# Residue replacements in a nanobody against Yersinia pestis TusC

The target was the protein TusC from Yersinia pestis.

Target sequence: MARKRIAFIFTQGPHGSSAGREGLDALLATSALSEDIGVFFISDGVLQLLPQQQPEKILARNYIATFGVLPLYDVENCYLCERSLQQRGLSKMADWILDVTVLSPADLRRELGTYDVVLTF

Starting nanobody, numbered sequentially along the chain: EVKLVESGGGLVQPGGSLRLSCAASGFTISYYVMGWYRQTPGKQRDLVADITPDGILNYGDSVKGRFTISRDNTKNTVYLQMNSLKPEDTAVYYCARFEETEDHYGIYWGQGTQVTVSS

This is the structural model for those sequences.
């Protein structure tokens, strides 16, 4: 039986919502099941990848609670929506906390279509 | 209720043509990106063609010039005209609706229709 490909889409920013944390927890739990994972940051979700302003206050919690842990779980397919960056005045070359591929809306849609399950947070 | 029903698949010889139809109900196709994907056993599903609400067309490289996506908004139906078919076009073809809202991103898939190109 072929491995399932599971896409995790993050649409909300880190402030004022627990959706990013909930989605990250679900993603990490799923990574233990040997599924192929793609992670997509769209809309306000692109803000999840910016460095924290004061990481030293919550360093251990940031390590557990941030998307920066994804390489430790061998999750390497991470995508960032170009249009969402443009709409928020952010550079493609920002200092992201992850190694990401920036995709146009059309390319992002094509990539999403290769996944068997799509979950949005 | 949202429903996508594909039809028009079948067995055809190389060089032949088929026309796939995707009849949609429960929503209006002109408001969504609608498309066709295909999948062979053991491989990832991949883009064949899509059409945006404003009429922009995108095609997979292997089908450009041979396949044409279109829609009839009055029949709420999306079409895929497939010409000059090759054995490598053999696959299950899925109709798709892309859903993109502030709170939800997703893809609604049809059940698929088999296309087999064989001599």

Every structure and binding effect described here was computed, and none was measured.

## Variant 1: positions 98, 105 and 107

If the binder took on F to W at position 98, Y to I at position 105 and I to R at position 107, all in CDR3, its engagement was predicted to be roughly preserved. W98 reached beyond target R109 to L112 and G113, and R107 hydrogen bonded to the target backbone at L112, Y115 and D116. However, the pose shifted, position 105 lost its backbone hydrogen bond to target T120, and binder D46 lost its salt bridge with target R110. Gains and losses may have cancelled, and the starting design remained the current lead.

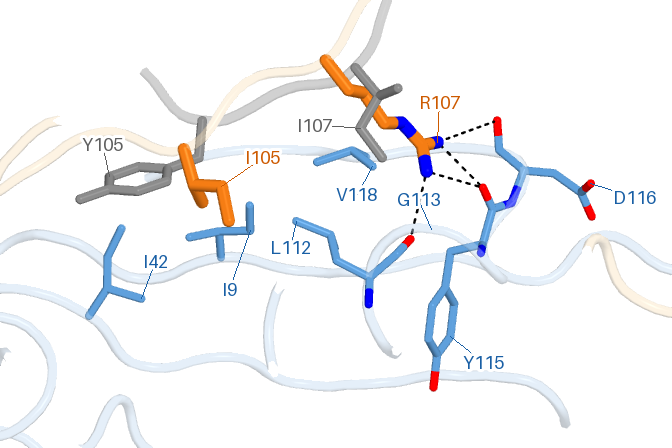
Y to I at position 105 and I to R at position 107, with old side chains gray, new ones orange and target residues, including I42, L112 and D116, blue. The close-ups each come from a single predicted structure, whose polar contacts are dashed; the text goes by what most predictions agree on, which may be fewer bonds.

## Variant 2: positions 50, 98 and 103

With D to E at position 50 in CDR2, plus F to W at position 98 and D to R at position 103 in CDR3, the binder was expected to bind more avidly. E50 kept the salt bridge to target R109, the larger W98 ring added target L112 and G113, and R103 lay against target Q12. Binder E102 also gained a salt bridge with target R88. This variant could not apportion the credit, and all three replacements were carried forward.

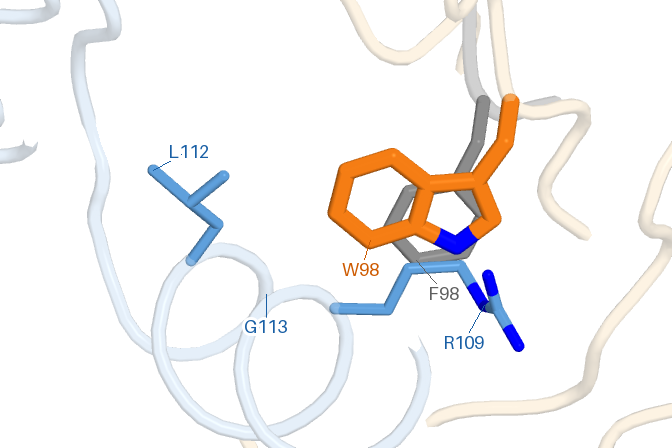
F to W at position 98, beside target R109, L112 and G113.

## Variant 3: positions 50, 102 and 103

Relative to the current lead, E to D at position 50, E to P at position 102 and R to D at position 103 weakened the predicted association. Proline in CDR3 gave up the salt bridge to target R88 and the backbone hydrogen bond to target S43, while D103 left target Q12. D50 still paired with target R109. Any of the three could have contributed, and none was kept.

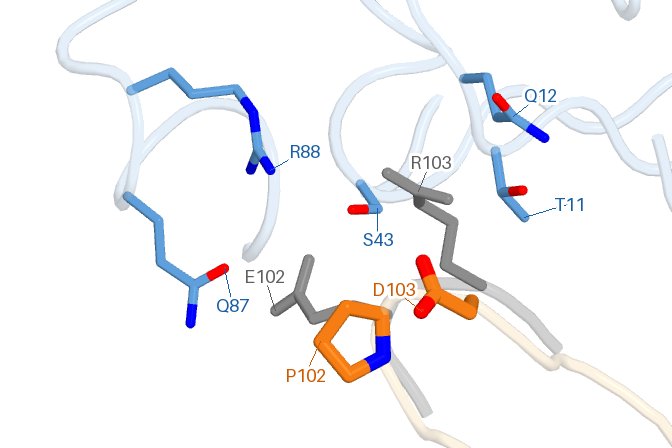
E to P at position 102 and R to D at position 103, near target Q12, S43 and R88.

## Variant 4: position 58

If N to L at position 58 was introduced into CDR2, engagement was predicted to be impaired. Both side chains only grazed target A106 and R109, and binder R103 merely exchanged packing for a hydrogen bond at target Q12. These contacts did not explain the decline. N58 stayed.

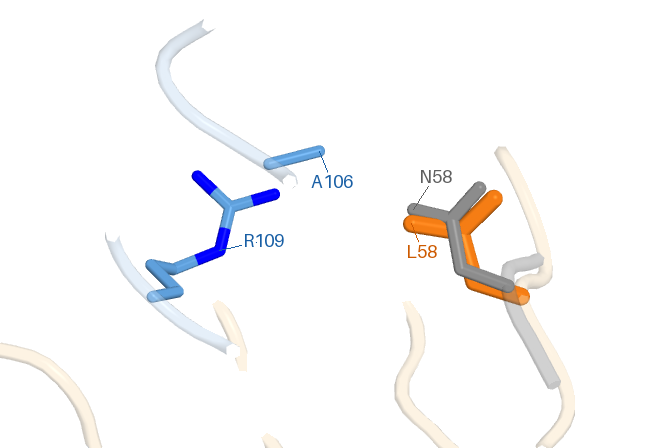
N to L at position 58, with target A106 and R109.

## Variant 5: position 100

With E to W at position 100 in CDR3, the binder was expected to bind slightly more avidly. Glutamate had formed a salt bridge with target R109, whereas tryptophan spread across target I42, P105, L108, R109 and L112. Covering this largely nonpolar patch plausibly just outweighed the lost charge pair and the lost packing at target G113 and Q12. W100 entered the current lead.

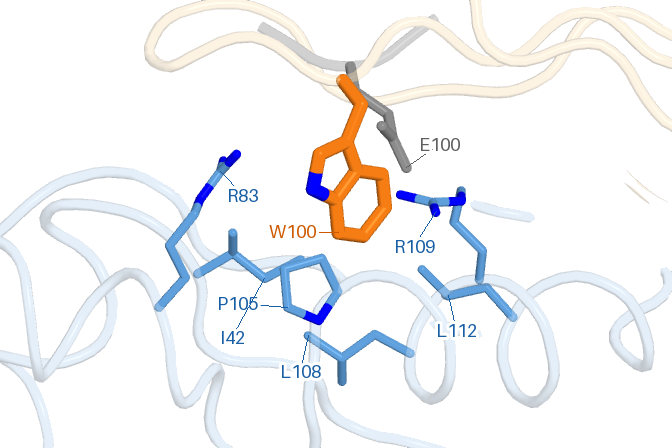
E to W at position 100, among target I42, P105, L108, R109 and L112.

## Variant 6: positions 33, 100 and 102

Relative to the current lead, V to T at position 33 in CDR1, W to E at position 100 and E to P at position 102 hardly altered the computed association. T33, similar in shape to valine, still rested on target R109. E100 traded broad packing for its earlier salt bridge, and P102 lost target R88 but made a backbone hydrogen bond to target S43. Proline was therefore tolerated in this company. The current lead was unchanged.

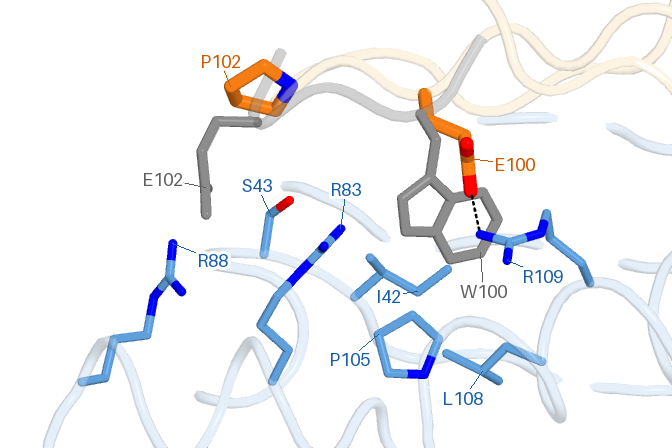
W to E at position 100 and E to P at position 102, near target I42, S43, R88 and R109.

## Variant 7: position 102

If the binder took on E to Y at position 102, its engagement was predicted to stay about the same. The salt bridge to target R88 disappeared, while Y102 held target S43 through a backbone hydrogen bond and binder R103 paired with target D44. Either the original bridge mattered little or the new one compensated. E102 was retained.

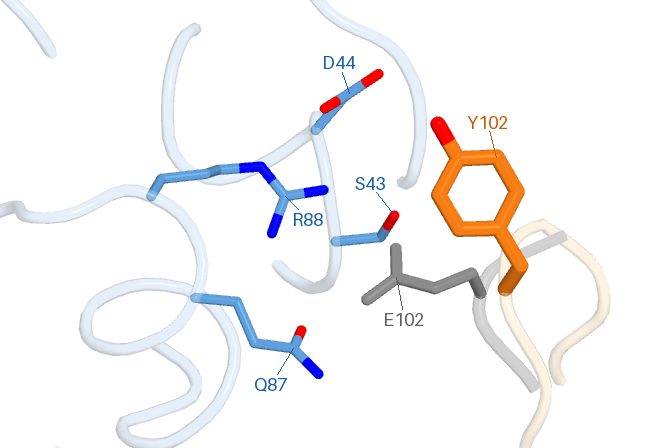
E to Y at position 102, beside target S43, D44, Q87 and R88.

## Variant 8: positions 33, 98 and 105

With V to W at position 33, W to Q at position 98 and Y to S at position 105, the binder was expected to bind far less avidly. It could not be placed reliably on the target, so there were no new contacts to interpret. Removing the aromatic rings that had covered target R109, L112 and I42 was a plausible cause, though the added bulk at binder position 33 might also have interfered. The variant was dropped.

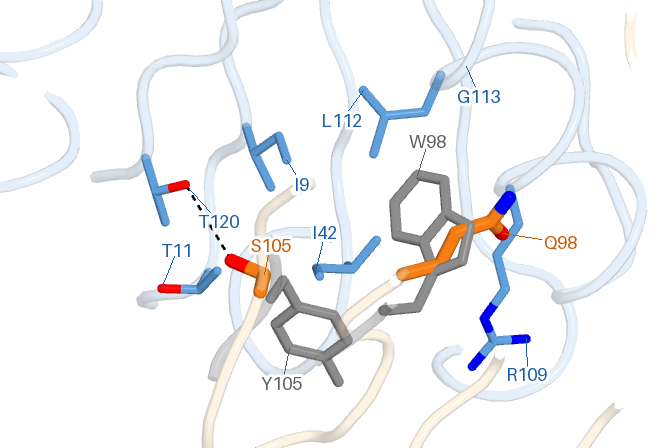
Y to S at position 105 and W to Q at position 98, with target I42, R109, L112 and T120.

## Variant 9: position 105

Relative to the current lead, Y to H at position 105 weakened the modelled association. Histidine kept the backbone hydrogen bond to target T120 and the packing against I42, but lost target T11 and S43. Binder E102 also came close to the like charge of target D44. The smaller, more polar ring probably filled this site less well, and Y105 stayed.

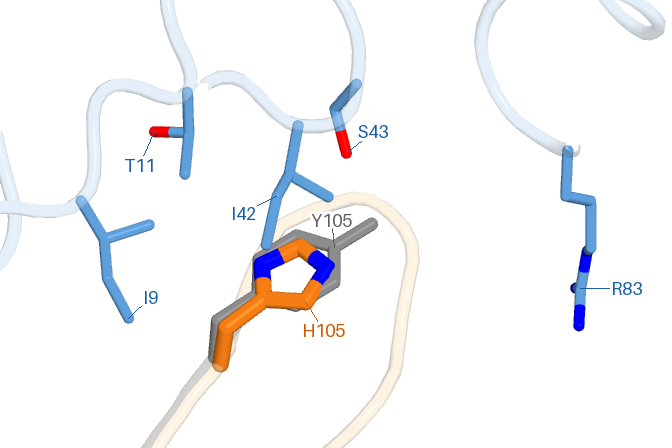
Y to H at position 105, near target I9, T11, I42 and S43.

## Variant 10: positions 33, 98 and 102

If the binder carried V to D at position 33, W to E at position 98 and E to Y at position 102, its engagement was predicted to be severely impaired. No dependable bound arrangement emerged. Y102 alone had been tolerated, so suspicion fell on the two new acids. Both replaced side chains that had packed against target R109, suggesting that opposite charge could not substitute for nonpolar contact there. Nothing was carried forward.

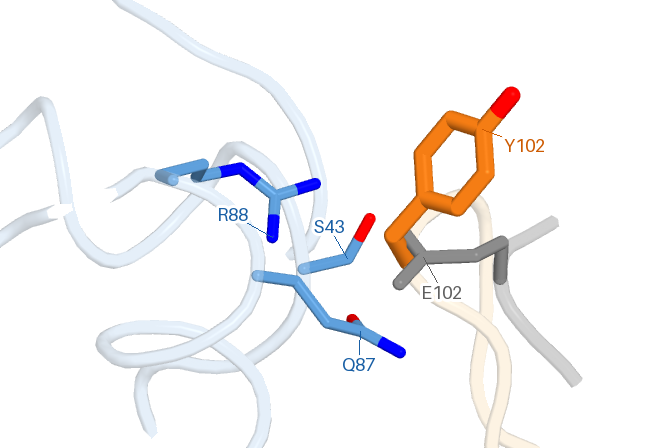
E to Y at position 102, with target S43, Q87 and R88.

## Variant 11: position 52

With T to S at position 52 in CDR2, the binder was expected to bind much as before. Threonine had only brushed target R109, and serine made no persistent contact. The missing methyl group apparently contributed little at this edge of the interface. The current lead kept T52.

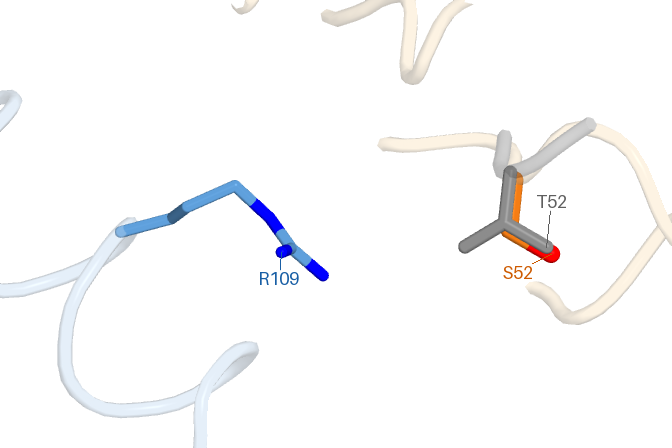
T to S at position 52, near target R109.

## Variant 12: position 98

Relative to the current lead, W to Q at position 98 greatly weakened the predicted association. Glutamine still touched target R109 and even hydrogen bonded to its backbone, but it lost target L112. Nearby, binder W100 slipped off target P105 and R109. The broad indole ring probably both covered the target helix and supported the surrounding loop, roles that a new hydrogen bond could not fill. W98 was retained.

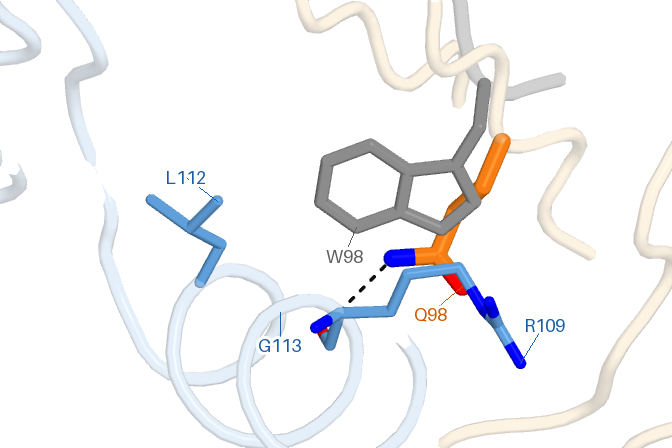
W to Q at position 98, beside target R109, L112 and G113.

## Variant 13: positions 50, 100 and 102

If the binder took on E to D at position 50, W to E at position 100 and E to P at position 102, its engagement was predicted to suffer. D50 paired with target R109, and E100 with target R83 and R109, but the tryptophan packing and the bridge to target R88 were gone. The same replacements at 100 and 102 had been tolerated in variant 6, which pointed toward D50. The current lead stood.

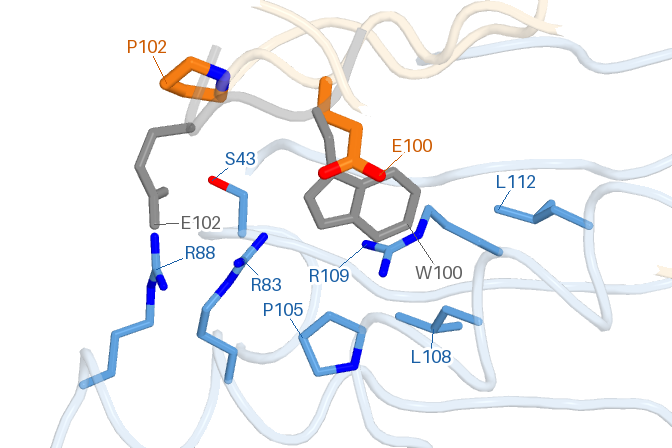
W to E at position 100 and E to P at position 102, among target S43, R83, R88 and R109.

## Variant 14: position 50

With E to D at position 50 alone, the binder was expected to bind less avidly. Both acids formed a salt bridge with target R109, but at target R110 a backbone hydrogen bond from binder Y59 gave way to a salt bridge from binder D46. Glutamate's extra methylene may have let it reach its partner with the binder better seated. E50 stayed, now supported by an isolated comparison.

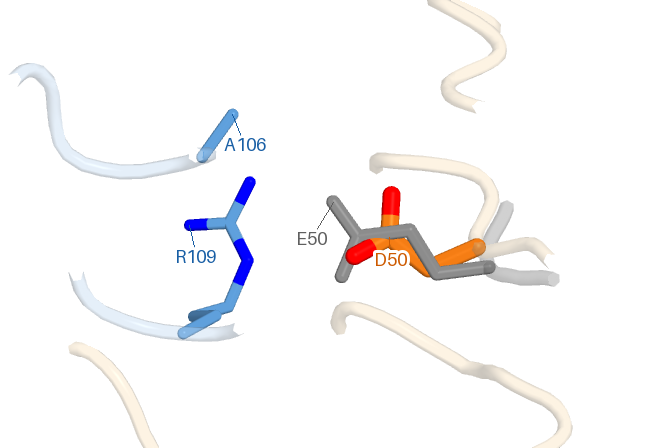
E to D at position 50, with target A106 and R109.

## Variant 15: positions 50, 98 and 100

Relative to the current lead, E to D at position 50, W to F at position 98 and W to E at position 100 weakened the computed association. All three residues still contacted target R109, but F98 did not reach target L112 and E100 left the nonpolar patch. Since D50 alone had been unfavorable, the cost of phenylalanine could not be separated out. These reversions were discarded.

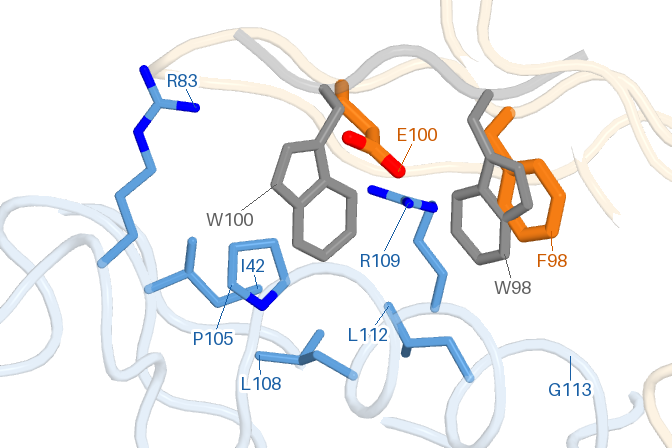
W to E at position 100 and W to F at position 98, near target I42, L108, R109 and L112.

## Variant 16: positions 29, 100 and 101

If the binder took on I to V at position 29 in CDR1, with W to E at position 100 and T to G at position 101 in CDR3, its engagement was predicted to be slightly enhanced. Position 29 made no lasting contact either way, E100 regained the salt bridge to target R109, and G101 just skimmed target S43. Binder W98, R103 and Y105 gained packing on target G113, Q12 and L112, respectively. Glycine may have helped the loop settle, but no replacement was isolated. All three joined the current lead.

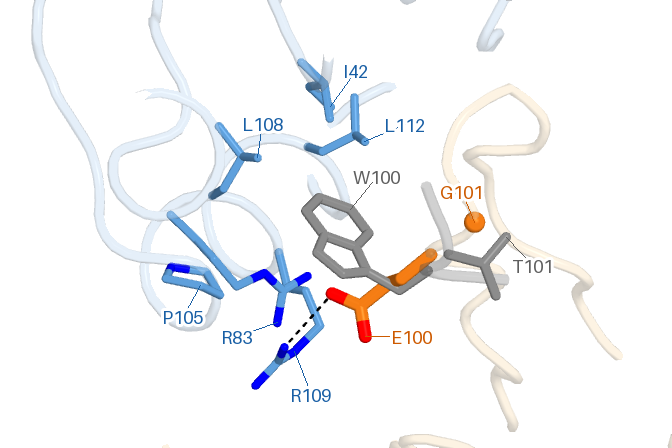
W to E at position 100 and T to G at position 101, with target I42, R83, R109 and L112.

## Variant 17: position 105

With Y to N at position 105, the binder was expected to bind far less avidly. Tyrosine had lain against target I9, I42 and L112 and made a backbone hydrogen bond to target T120, whereas asparagine scarcely reached T120. Framework hydrogen bonds to target R5 and Y115 also vanished. A small polar side chain seemed a poor match for this hydrophobic surface, and Y105 was kept.

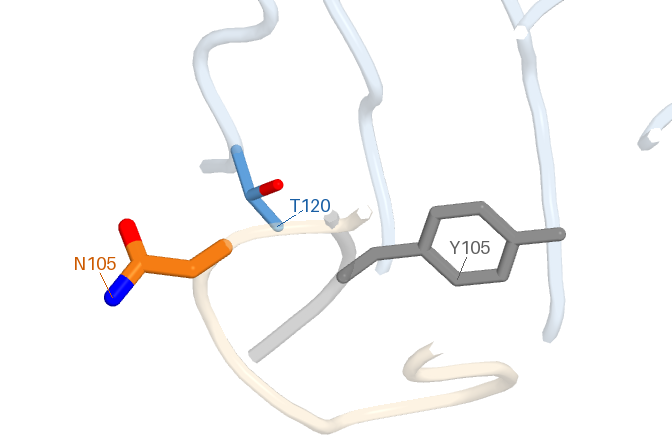
Y to N at position 105 beside target T120, with the old binder laid onto the new pose.

## Variant 18: position 102

Relative to the current lead, E to Y at position 102 left the predicted association essentially unaltered. Tyrosine kept the backbone hydrogen bond to target S43 and exchanged the salt bridge with target R88 for packing and a hydrogen bond at target D44. As in variant 7, the trade appeared even, and E102 remained.

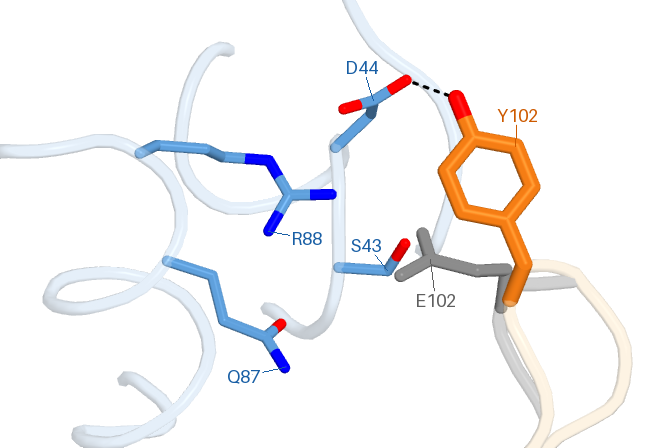
E to Y at position 102, near target S43, D44, Q87 and R88.

## The resulting design and what the predictions favored

The best design was variant 16, predicted to bind far better than the start, although its modelled interface was only moderately confident. It carried I to V at position 29, D to E at position 50, F to W at position 98, T to G at position 101 and D to R at position 103.

Final sequence: EVKLVESGGGLVQPGGSLRLSCAASGFTVSYYVMGWYRQTPGKQRDLVAEITPDGILNYGDSVKGRFTISRDNTKNTVYLQMNSLKPEDTAVYYCARWEEGERHYGIYWGQGTQVTVSS

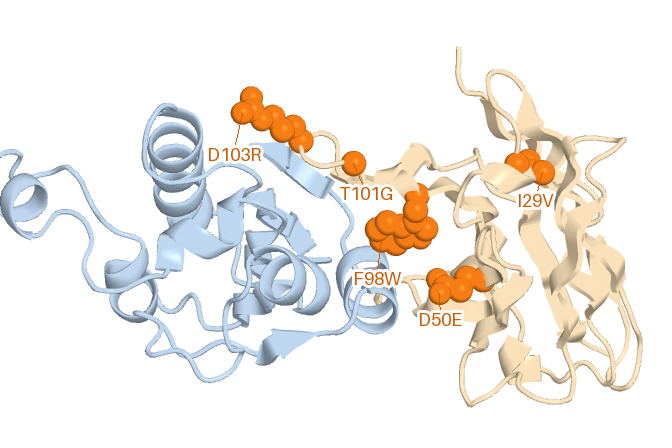
The whole final complex, with the target pale blue, the binder pale orange and side chains that differ from the start shown as orange spheres.

The predictions favored two aromatic anchors in CDR3: W98 against the target helix at R109, L112 and G113, and Y105 against target I9, I42 and L112, with a backbone hydrogen bond to target T120. Target R109 was the hub, receiving packing from binder V33 and W98 and salt bridges from binder E50 and E100. At position 50, glutamate was preferred to the shorter aspartate. Binder framework residues Y37, Q44, R45 and L47 extended the interface.

Other binder positions were more forgiving. Position 100 accommodated either an acid or a tryptophan, depending on the accompanying replacements, while 102 accepted tyrosine and 52 accepted serine. V29, G101 and R103 were favored only as parts of combinations. The predictions argued against aspartate at 50, leucine at 58 and, above all, smaller polar side chains in place of the rings at 98 and 105.